Reshaping a Minibinder Against an HPr Family Phosphocarrier Protein

The starting design was an 84-residue helical minibinder that rested its third and fourth helices against an HPr family phosphocarrier protein from Nocardioides. All structures and binding changes described here came from computational modeling, not from measurement.

Target: MTPKRSALGEPEPEPDEPGPSDQGGSASPTHASVTLTLINPTGLHARPAAQLATALGQLDAEVVVAANGRTADGASSLELLTLGTEQGSEITVSASGPDAQRAVDTARTLVEDGFGELEQDQPAT

Starting design: MTRKELKELIKETWEAIKENDEESNEEISKKMIELLEYIEENADNFPKWKRYGKPLIEQVKEQIKLPNFREDMIEMLEIMMKEA

In silico complex, binder last:
């Protein structure tokens, strides 16, 4: 019916091995990574952490966010909070799975939008 | 402590902060830190909650000076209620 997402066996990081014999197929990457700099005043505190975790948790990808020598499950608001980031902190978003690139793109968009905390020229106030 | 007690403790703190919009950030932070210390001290049967105590206390202390601290603490409590 509507199967829940659950772990396939837990594949640990295996290096991709050589064998470049099937060039030409265009396929979404199953691994993606990006390093981003937080530009919003509060970094990944409660509201930004919730926004990020909600967006990433909807995707079919395992996402890890790293900062300050710590790592967090990108779909866990609580773990993101524990990273201890602030404005200007760098985070590295690493994703694996069918939505890996989408996860990285989603994180980039939220970070570049400052999680909606940036002062912007808004239409008349 | 039981899961029900954990949820109730978080909810009581959330209600207390939401019902008093005249508290200073310092008063709010004291409530947050007391909650988090209590969980850390009493949540031996919830290993993740015991592990989160210190980082979350540090986050509260770092955020006191930022705008919207009260709203941020309310959101943190809502995250905690959802995770409990």
């Amino acid at each position: 019916m509507t199967p829940k997402r659950s772990a396939l066996g837990e594949p640990e990081p295996e290096p991709d091995e050589p064998g470049p014999s099937d060039q030409g197929g265009s396929a979404s990457p199953t691994h993606a990574s990006v390093t981003l700099t937080l530009i919003n005043p509060t970094g990944l505190h409660a509201r930004p952490a919730a926004q990020l975790a909600t967006a990433l948790g909807q995707l079919d990808a395992e996402v890890v966010v790293a900062a300050n020598g710590r790592t967090a499950d990108g779909a866990s608001s609580l773990e993101l909070l524990t990273l201890g980031t602030e404005q200007g902190s760098e985070i590295t978003v690493s994703a694996s799975g069918p939505d890996a690139q989408r996860a990285v793109d989603t994180a980039r968009t939220l970070v570049e939008d400052g999680f909606g905390e940036l002062e912007q020229d808004q239409p008349a106030t | 402590m039981t899961r029900k007690e954990l949820k109730e403790l978080i909810k009581e703190t959330w209600e207390a902060i939401k019902e008093n919009d005249e508290e200073s950030n310092e008063e709010i932070s004291k409530k947050m830190i007391e909650l988090l210390e209590y969980i850390e001290e009493n949540a031996d049967n919830f290993p993740k909650w015991k592990r989160y105590g210190k980082p979350l206390i540090e986050q509260v202390k770092e955020q006191i000076k930022l705008p919207n601290f009260r709203e941020d603490m309310i959101e943190m409590l809502e995250i905690m209620m959802k995770e409990a």

The binder's W49, Y52, P55, L56, I79 and E83 gathered around the target helix bearing L78, L81 and T82. Its Q59, Q63 and D72 met target H45, while E75 and L66 reached target R47 and T42. Each round altered the working design, the best binder found up to that point.

The first round combined Q59N in helix 3 with E83I in helix 4, replacing residues that touched target H45 and L78, respectively. The variant showed a loss of predicted affinity and was set aside. It had no reliable pose, so neither substitution could be singled out.

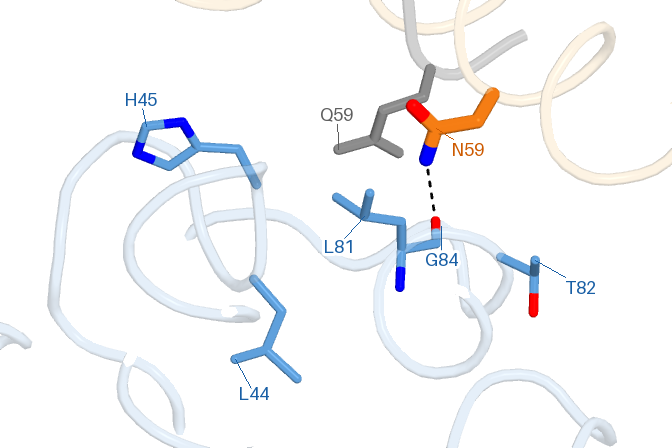
Q59N near target H45, L81 and T82, with the old side chain gray, the new one orange and target residues blue. Dashes in these pictures mark polar contacts in a single prediction; a bond that most other predictions lack is treated as absent in the text.

Round two made E71H and M80H in helix 4, where E71 had no lasting contact and M80 grazed target L78. When the pair was modeled, the complex was strongly destabilized, and both were dropped. No dependable pose emerged, though a polar ring may fit poorly in place of a greasy methionine.

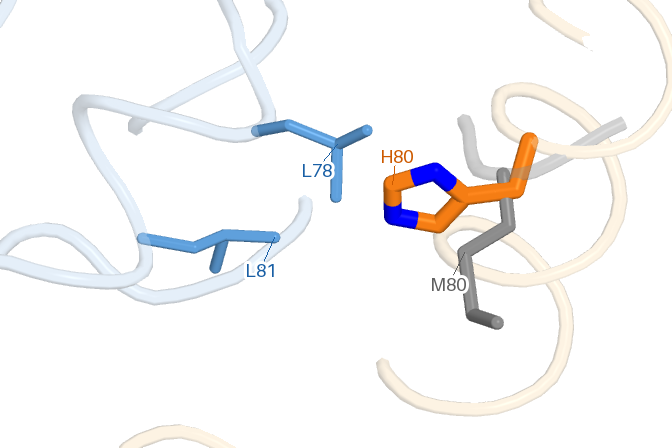
M80H laid onto the earlier design's pose, beside target L78 and L81.

Round three made Q59R alone, replacing the glutamine against target H45. The variant was predicted to bind about as well and was not kept. Arginine preserved that contact and hydrogen-bonded to the backbone of target T85, perhaps earning only enough to pay for immobilizing a long side chain.

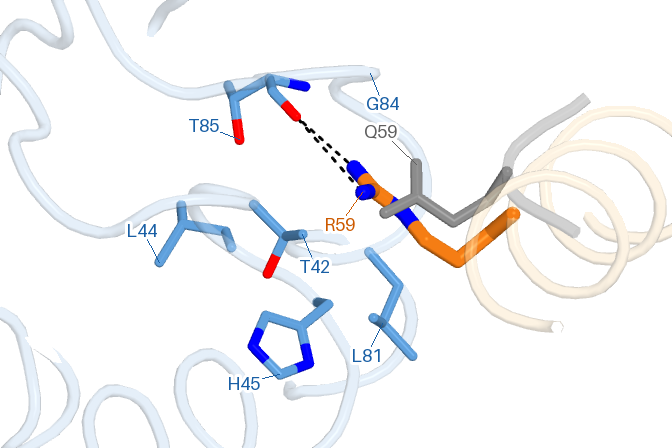
Q59R among target T42, H45 and T85.

Round four paired L56R, at a helix 3 leucine lying against target L78 and L81, with E71K, which had no steady partner. Predicted affinity fell sharply, and the pair was discarded. The pose was uncertain, but burying a charge between target leucines would plausibly be costly.

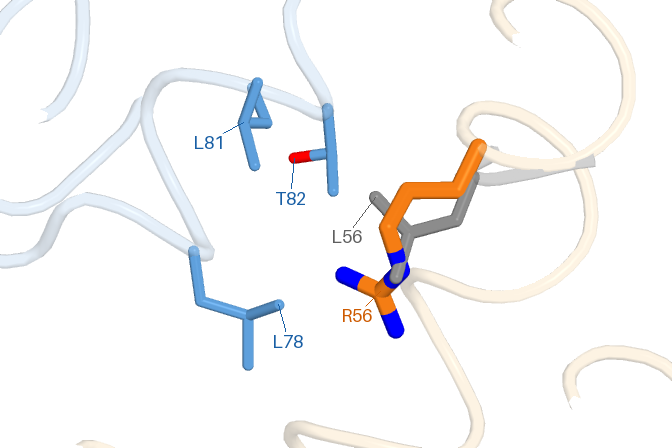
L56R beside target L78, L81 and T82.

Round five made E58D and Q59M, where the old residues brushed target R70 and touched H45, respectively. The modeled complex was essentially unaffected, and the working design stood. D58 had no stable contact, while M59 leaned on target L81, apparently trading one modest contact for another.

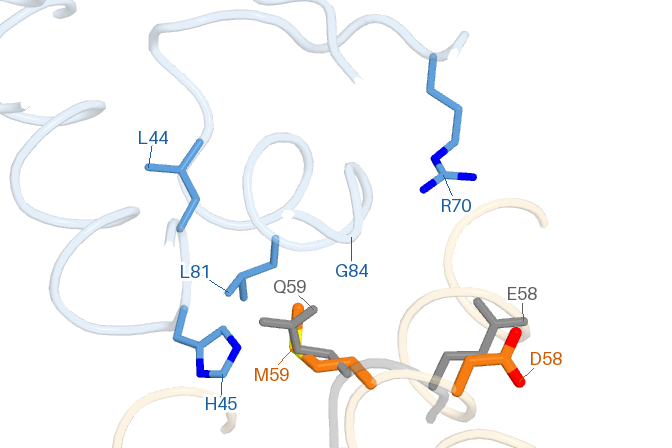
Q59M and E58D with target H45, R70 and L81.

Round six combined Q59L, facing target H45, with I79T, at a helix 4 isoleucine nestled against target A46, S77 and L78. The variant was predicted to bind worse and was rejected. No pose could be trusted, although the smaller, more polar threonine may have covered that patch less well.

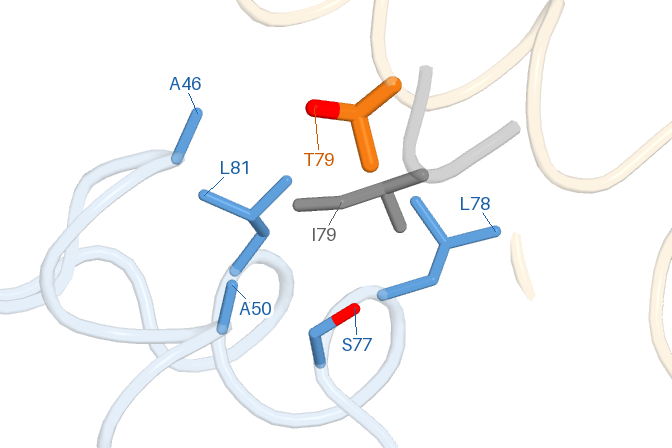
I79T near target A46, S77 and L78.

Round seven introduced M76W and E83Y in helix 4. M76 had skimmed target A46 and L81, and E83 had rested on L78. The result was a large predicted loss, and neither was retained. Crowding by two bulky rings was possible, but there was no reliable pose to confirm it.

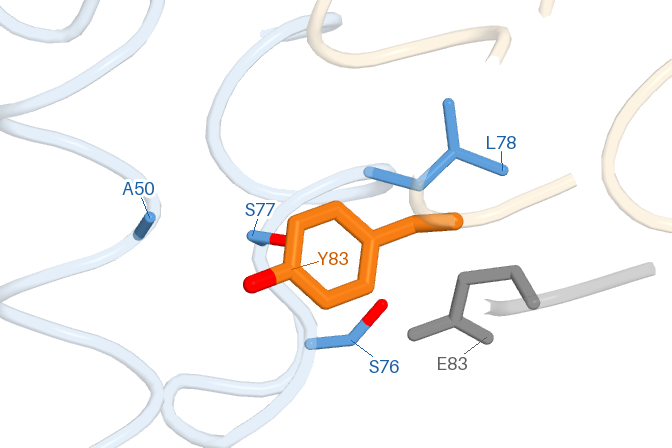
E83Y near target S76, S77 and L78.

Round eight made M81I at a helix 4 position with no steady target contact. The modeled complex was about as stable as before, and methionine stayed. Isoleucine found no partner either, which probably explained the indifference.

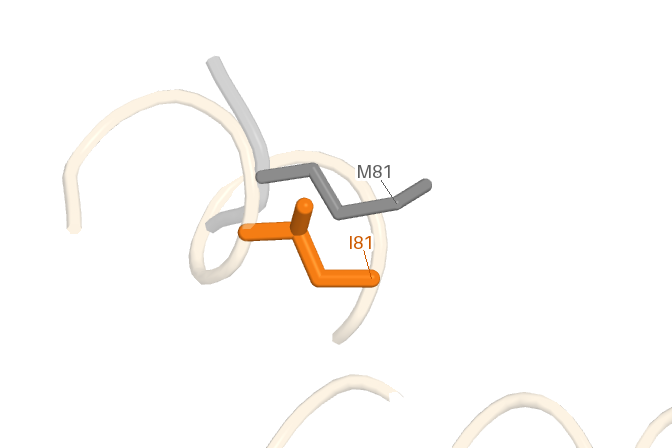
M81I, with no target residue close enough to draw.

Round nine joined L66A, in the loop touching target T42, to E83I, beside target L78. The variant was expected to bind far worse and was dropped. Its pose was unresolved, but both variants containing E83I had now lost ground, casting suspicion on that substitution.

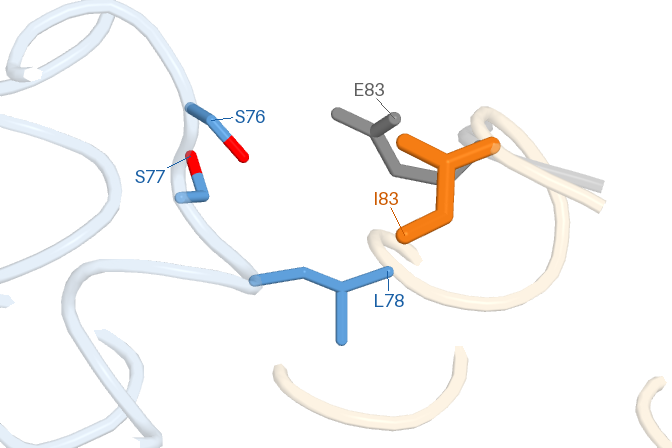
E83I laid onto the earlier design's pose, near target S76, S77 and L78.

Round ten combined P55L and Q59R in helix 3, at residues touching target T82 and H45. Predicted affinity rose greatly, and this became the working design. L55 stayed against target T82, and R59 hydrogen-bonded to the backbone of target T42 and T85. Since Q59R alone had been neutral, P55L seemed to matter, by itself or together with arginine. Replacing proline restores a backbone hydrogen-bond donor and may have steadied the helix.

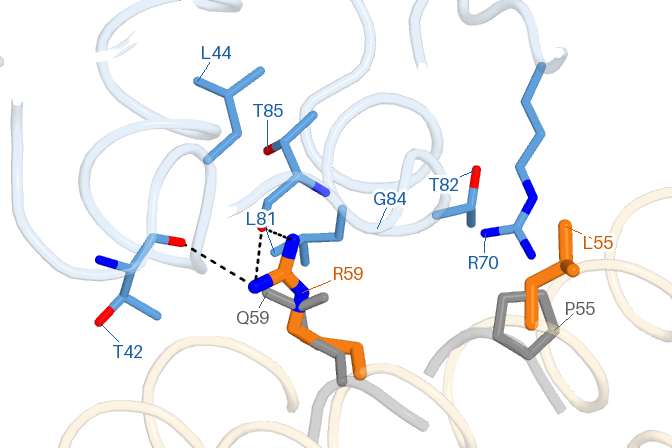
Q59R and P55L with target T42, T82 and T85.

Round eleven made L56M and M76F, where L56 now touched target L81 and T82 and M76 grazed A46 and L81. The modeled complex was greatly weakened, and both were rejected. Without a dependable pose the cause was unclear, though an aromatic residue at binder position 76 had again accompanied a loss.

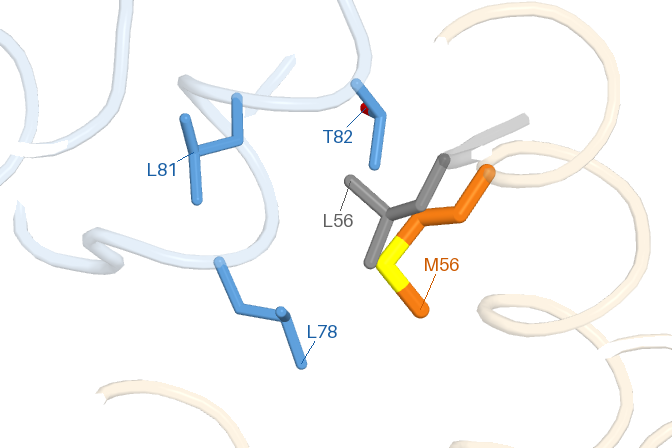
L56M beside target L78, L81 and T82.

Round twelve paired R51K, which had no steady contact, with D72S in helix 4. D72 had nestled against target H45 and A46, hydrogen-bonding to the histidine and to the alanine's backbone. The variant was predicted to bind worse and was not kept. K51 remained unengaged, and S72 kept only the bond to target H45. A carboxylate probably suited this spot because it could accept both bonds.

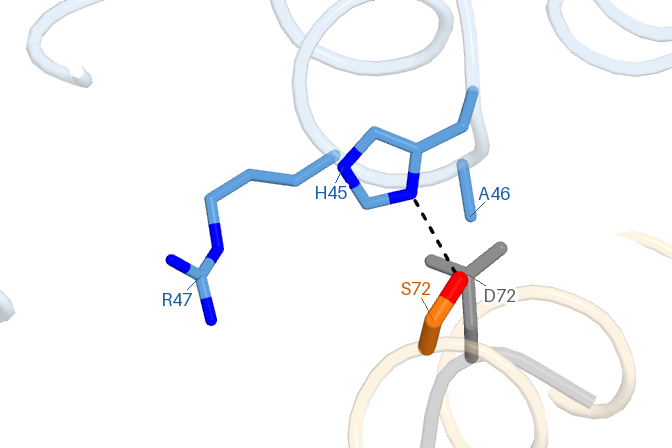
D72S with target H45, A46 and R47.

Round thirteen made L66D alone, replacing the loop leucine against target T42. The predicted gain was large, and the substitution was carried forward. Aspartate hydrogen-bonded to that threonine, suggesting that this polar edge preferred an acceptor to a hydrocarbon.

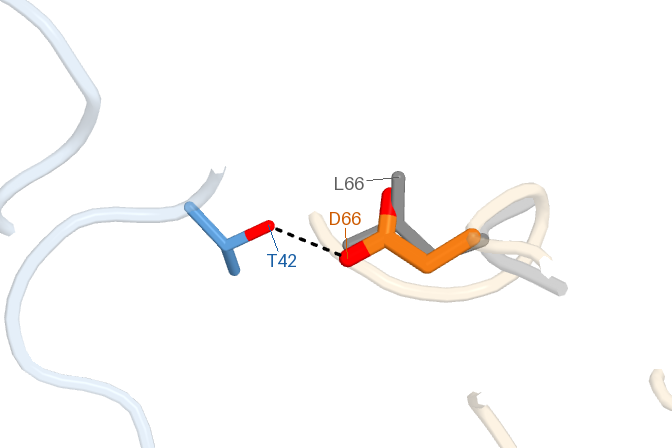
L66D beside target T42.

Round fourteen combined Q63N, in helix 3 against target T42, with I79Q, where isoleucine touched target A46, S77, L78 and L81. The modeled complex was destabilized, and the pair was set aside. N63 only brushed target T42 and H45. Q79 hydrogen-bonded to target S77 but lost A46 and L81, while binder R59 and D66 lost their bonds to target T42. One new bond apparently could not cover these losses.

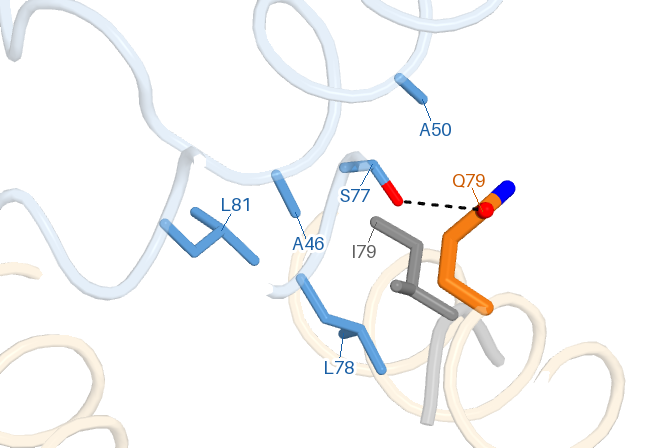
I79Q among target A46, S77, L78 and L81.

Round fifteen made Y52F and M76F. Y52, in helix 3, lay on target L78, E79 and T82, while M76 skimmed A46 and L81. The variant was predicted to bind much worse and was discarded. F52 kept the same neighbors and F76 made fuller contact, but binder E58 lost a salt bridge to target R70, and D66 its bond to T42. The larger residue at 76 may have wedged the surfaces apart, though the missing tyrosine hydroxyl could also have mattered.

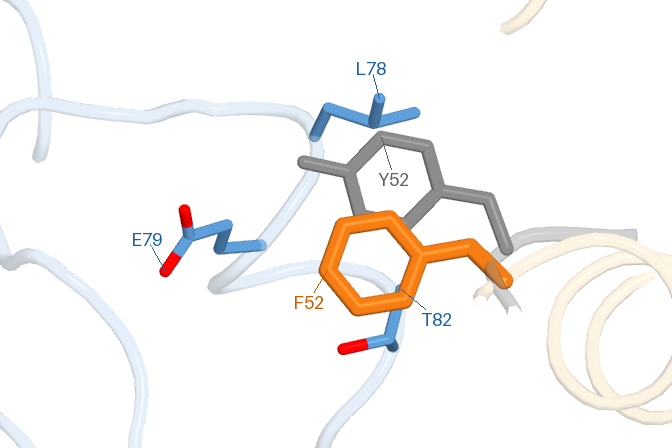
Y52F against target L78, E79 and T82.

Round sixteen made E83R alone, reversing the charge beside target L78. Predicted affinity dropped steeply, so glutamate remained. R83 gained a hydrogen bond to target S76 and a salt bridge to target E79. However, binder E58 lost its bridge to target R70, and binder R51 came near that like charge. Those distant changes may have outweighed the local gains.

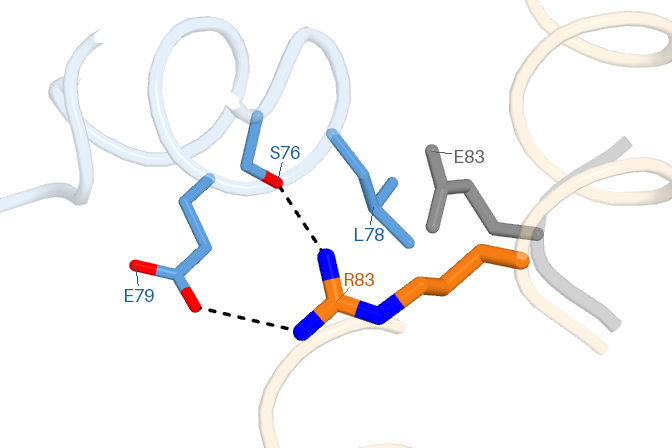
E83R with target S76, L78 and E79.

Round seventeen paired D66N, at the aspartate bonded to target T42, with M80W, at the methionine grazing target L78. The modeled complex was severely destabilized, and both were dropped. N66 had no steady contact, W80 only brushed target L78 and L81, and the binder shifted, loosening helix 3 from target T42, R70 and L81. Either the lost charge or the added bulk could have been responsible.

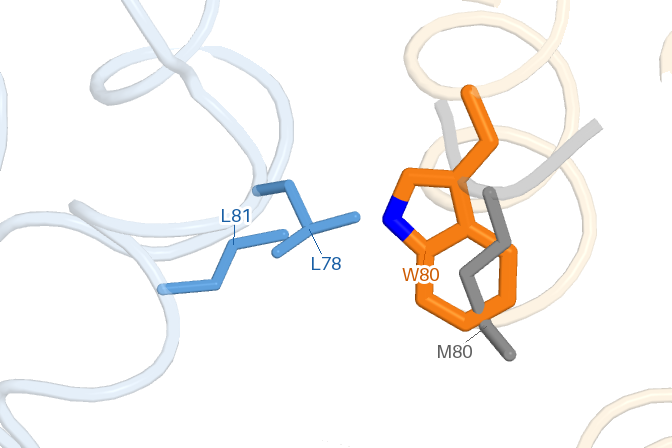
M80W near target L78 and L81.

Round eighteen combined E62Y in helix 3 with E75L in helix 4. E62 had barely reached target T85, while E75 formed a salt bridge with target R47. The variant was predicted to bind better and was adopted. Y62 lay against target T42 and E86, and L75 against target A46 and R47. Broader packing, and removal of an acid near target E86, may have outweighed the lost bridge, although the two substitutions were never separated.

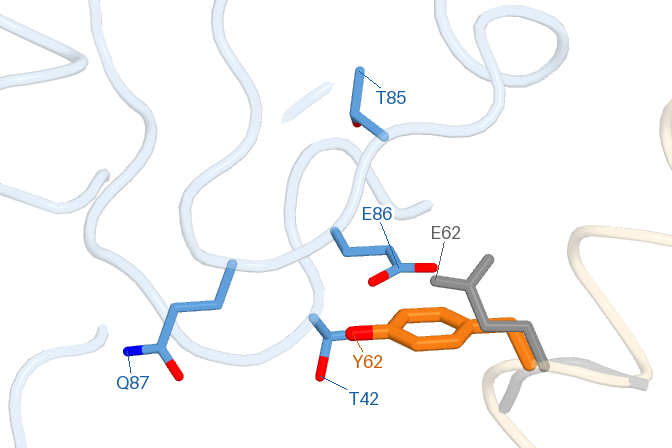
E62Y among target T42, T85, E86 and Q87.

The best design overall thus carried P55L, Q59R, E62Y, L66D and E75L. Its interface was modeled with confidence, and it was predicted to bind far better than the starting design.

Final design: MTRKELKELIKETWEAIKENDEESNEEISKKMIELLEYIEENADNFPKWKRYGKLLIERVKYQIKDPNFREDMILMLEIMMKEA

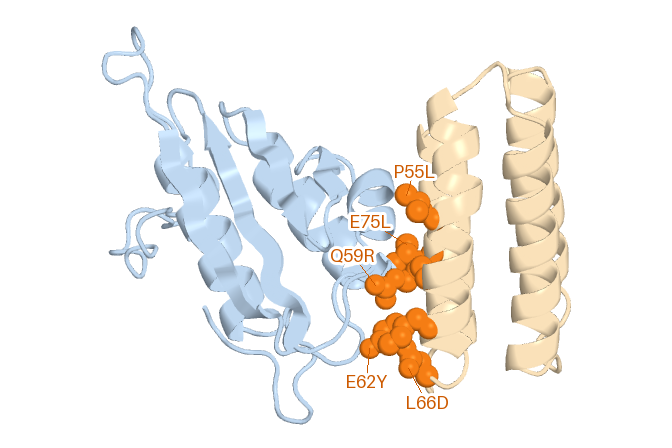
The final complex, with the target pale blue, the binder pale orange and side chains that differ from the start as orange spheres.

For this target, the predictions favored a hydrophobic center with well-placed polar partners around it. Binder W49, Y52, L55, L56, M76 and I79 covered the surface around target L78, L81 and T82, while L75 extended it to A46 and R47. At the target's loops, the preferred arrangement had aspartate at binder position 66 for T42, aspartate at 72 for H45 and the A46 backbone, arginine at 59 for the T42 and T85 backbone, and tyrosine at 62 against T42 and E86. Binder E58 paired with target R70, and glutamate was the best residue tried at 83.

The predictions argued against proline at binder position 55, aromatic rings at 76 or 80, and polar replacements at 56 or 79, although these lessons came from paired substitutions. They also disfavored arginine at 83, where new local bonds came with poorer contacts elsewhere.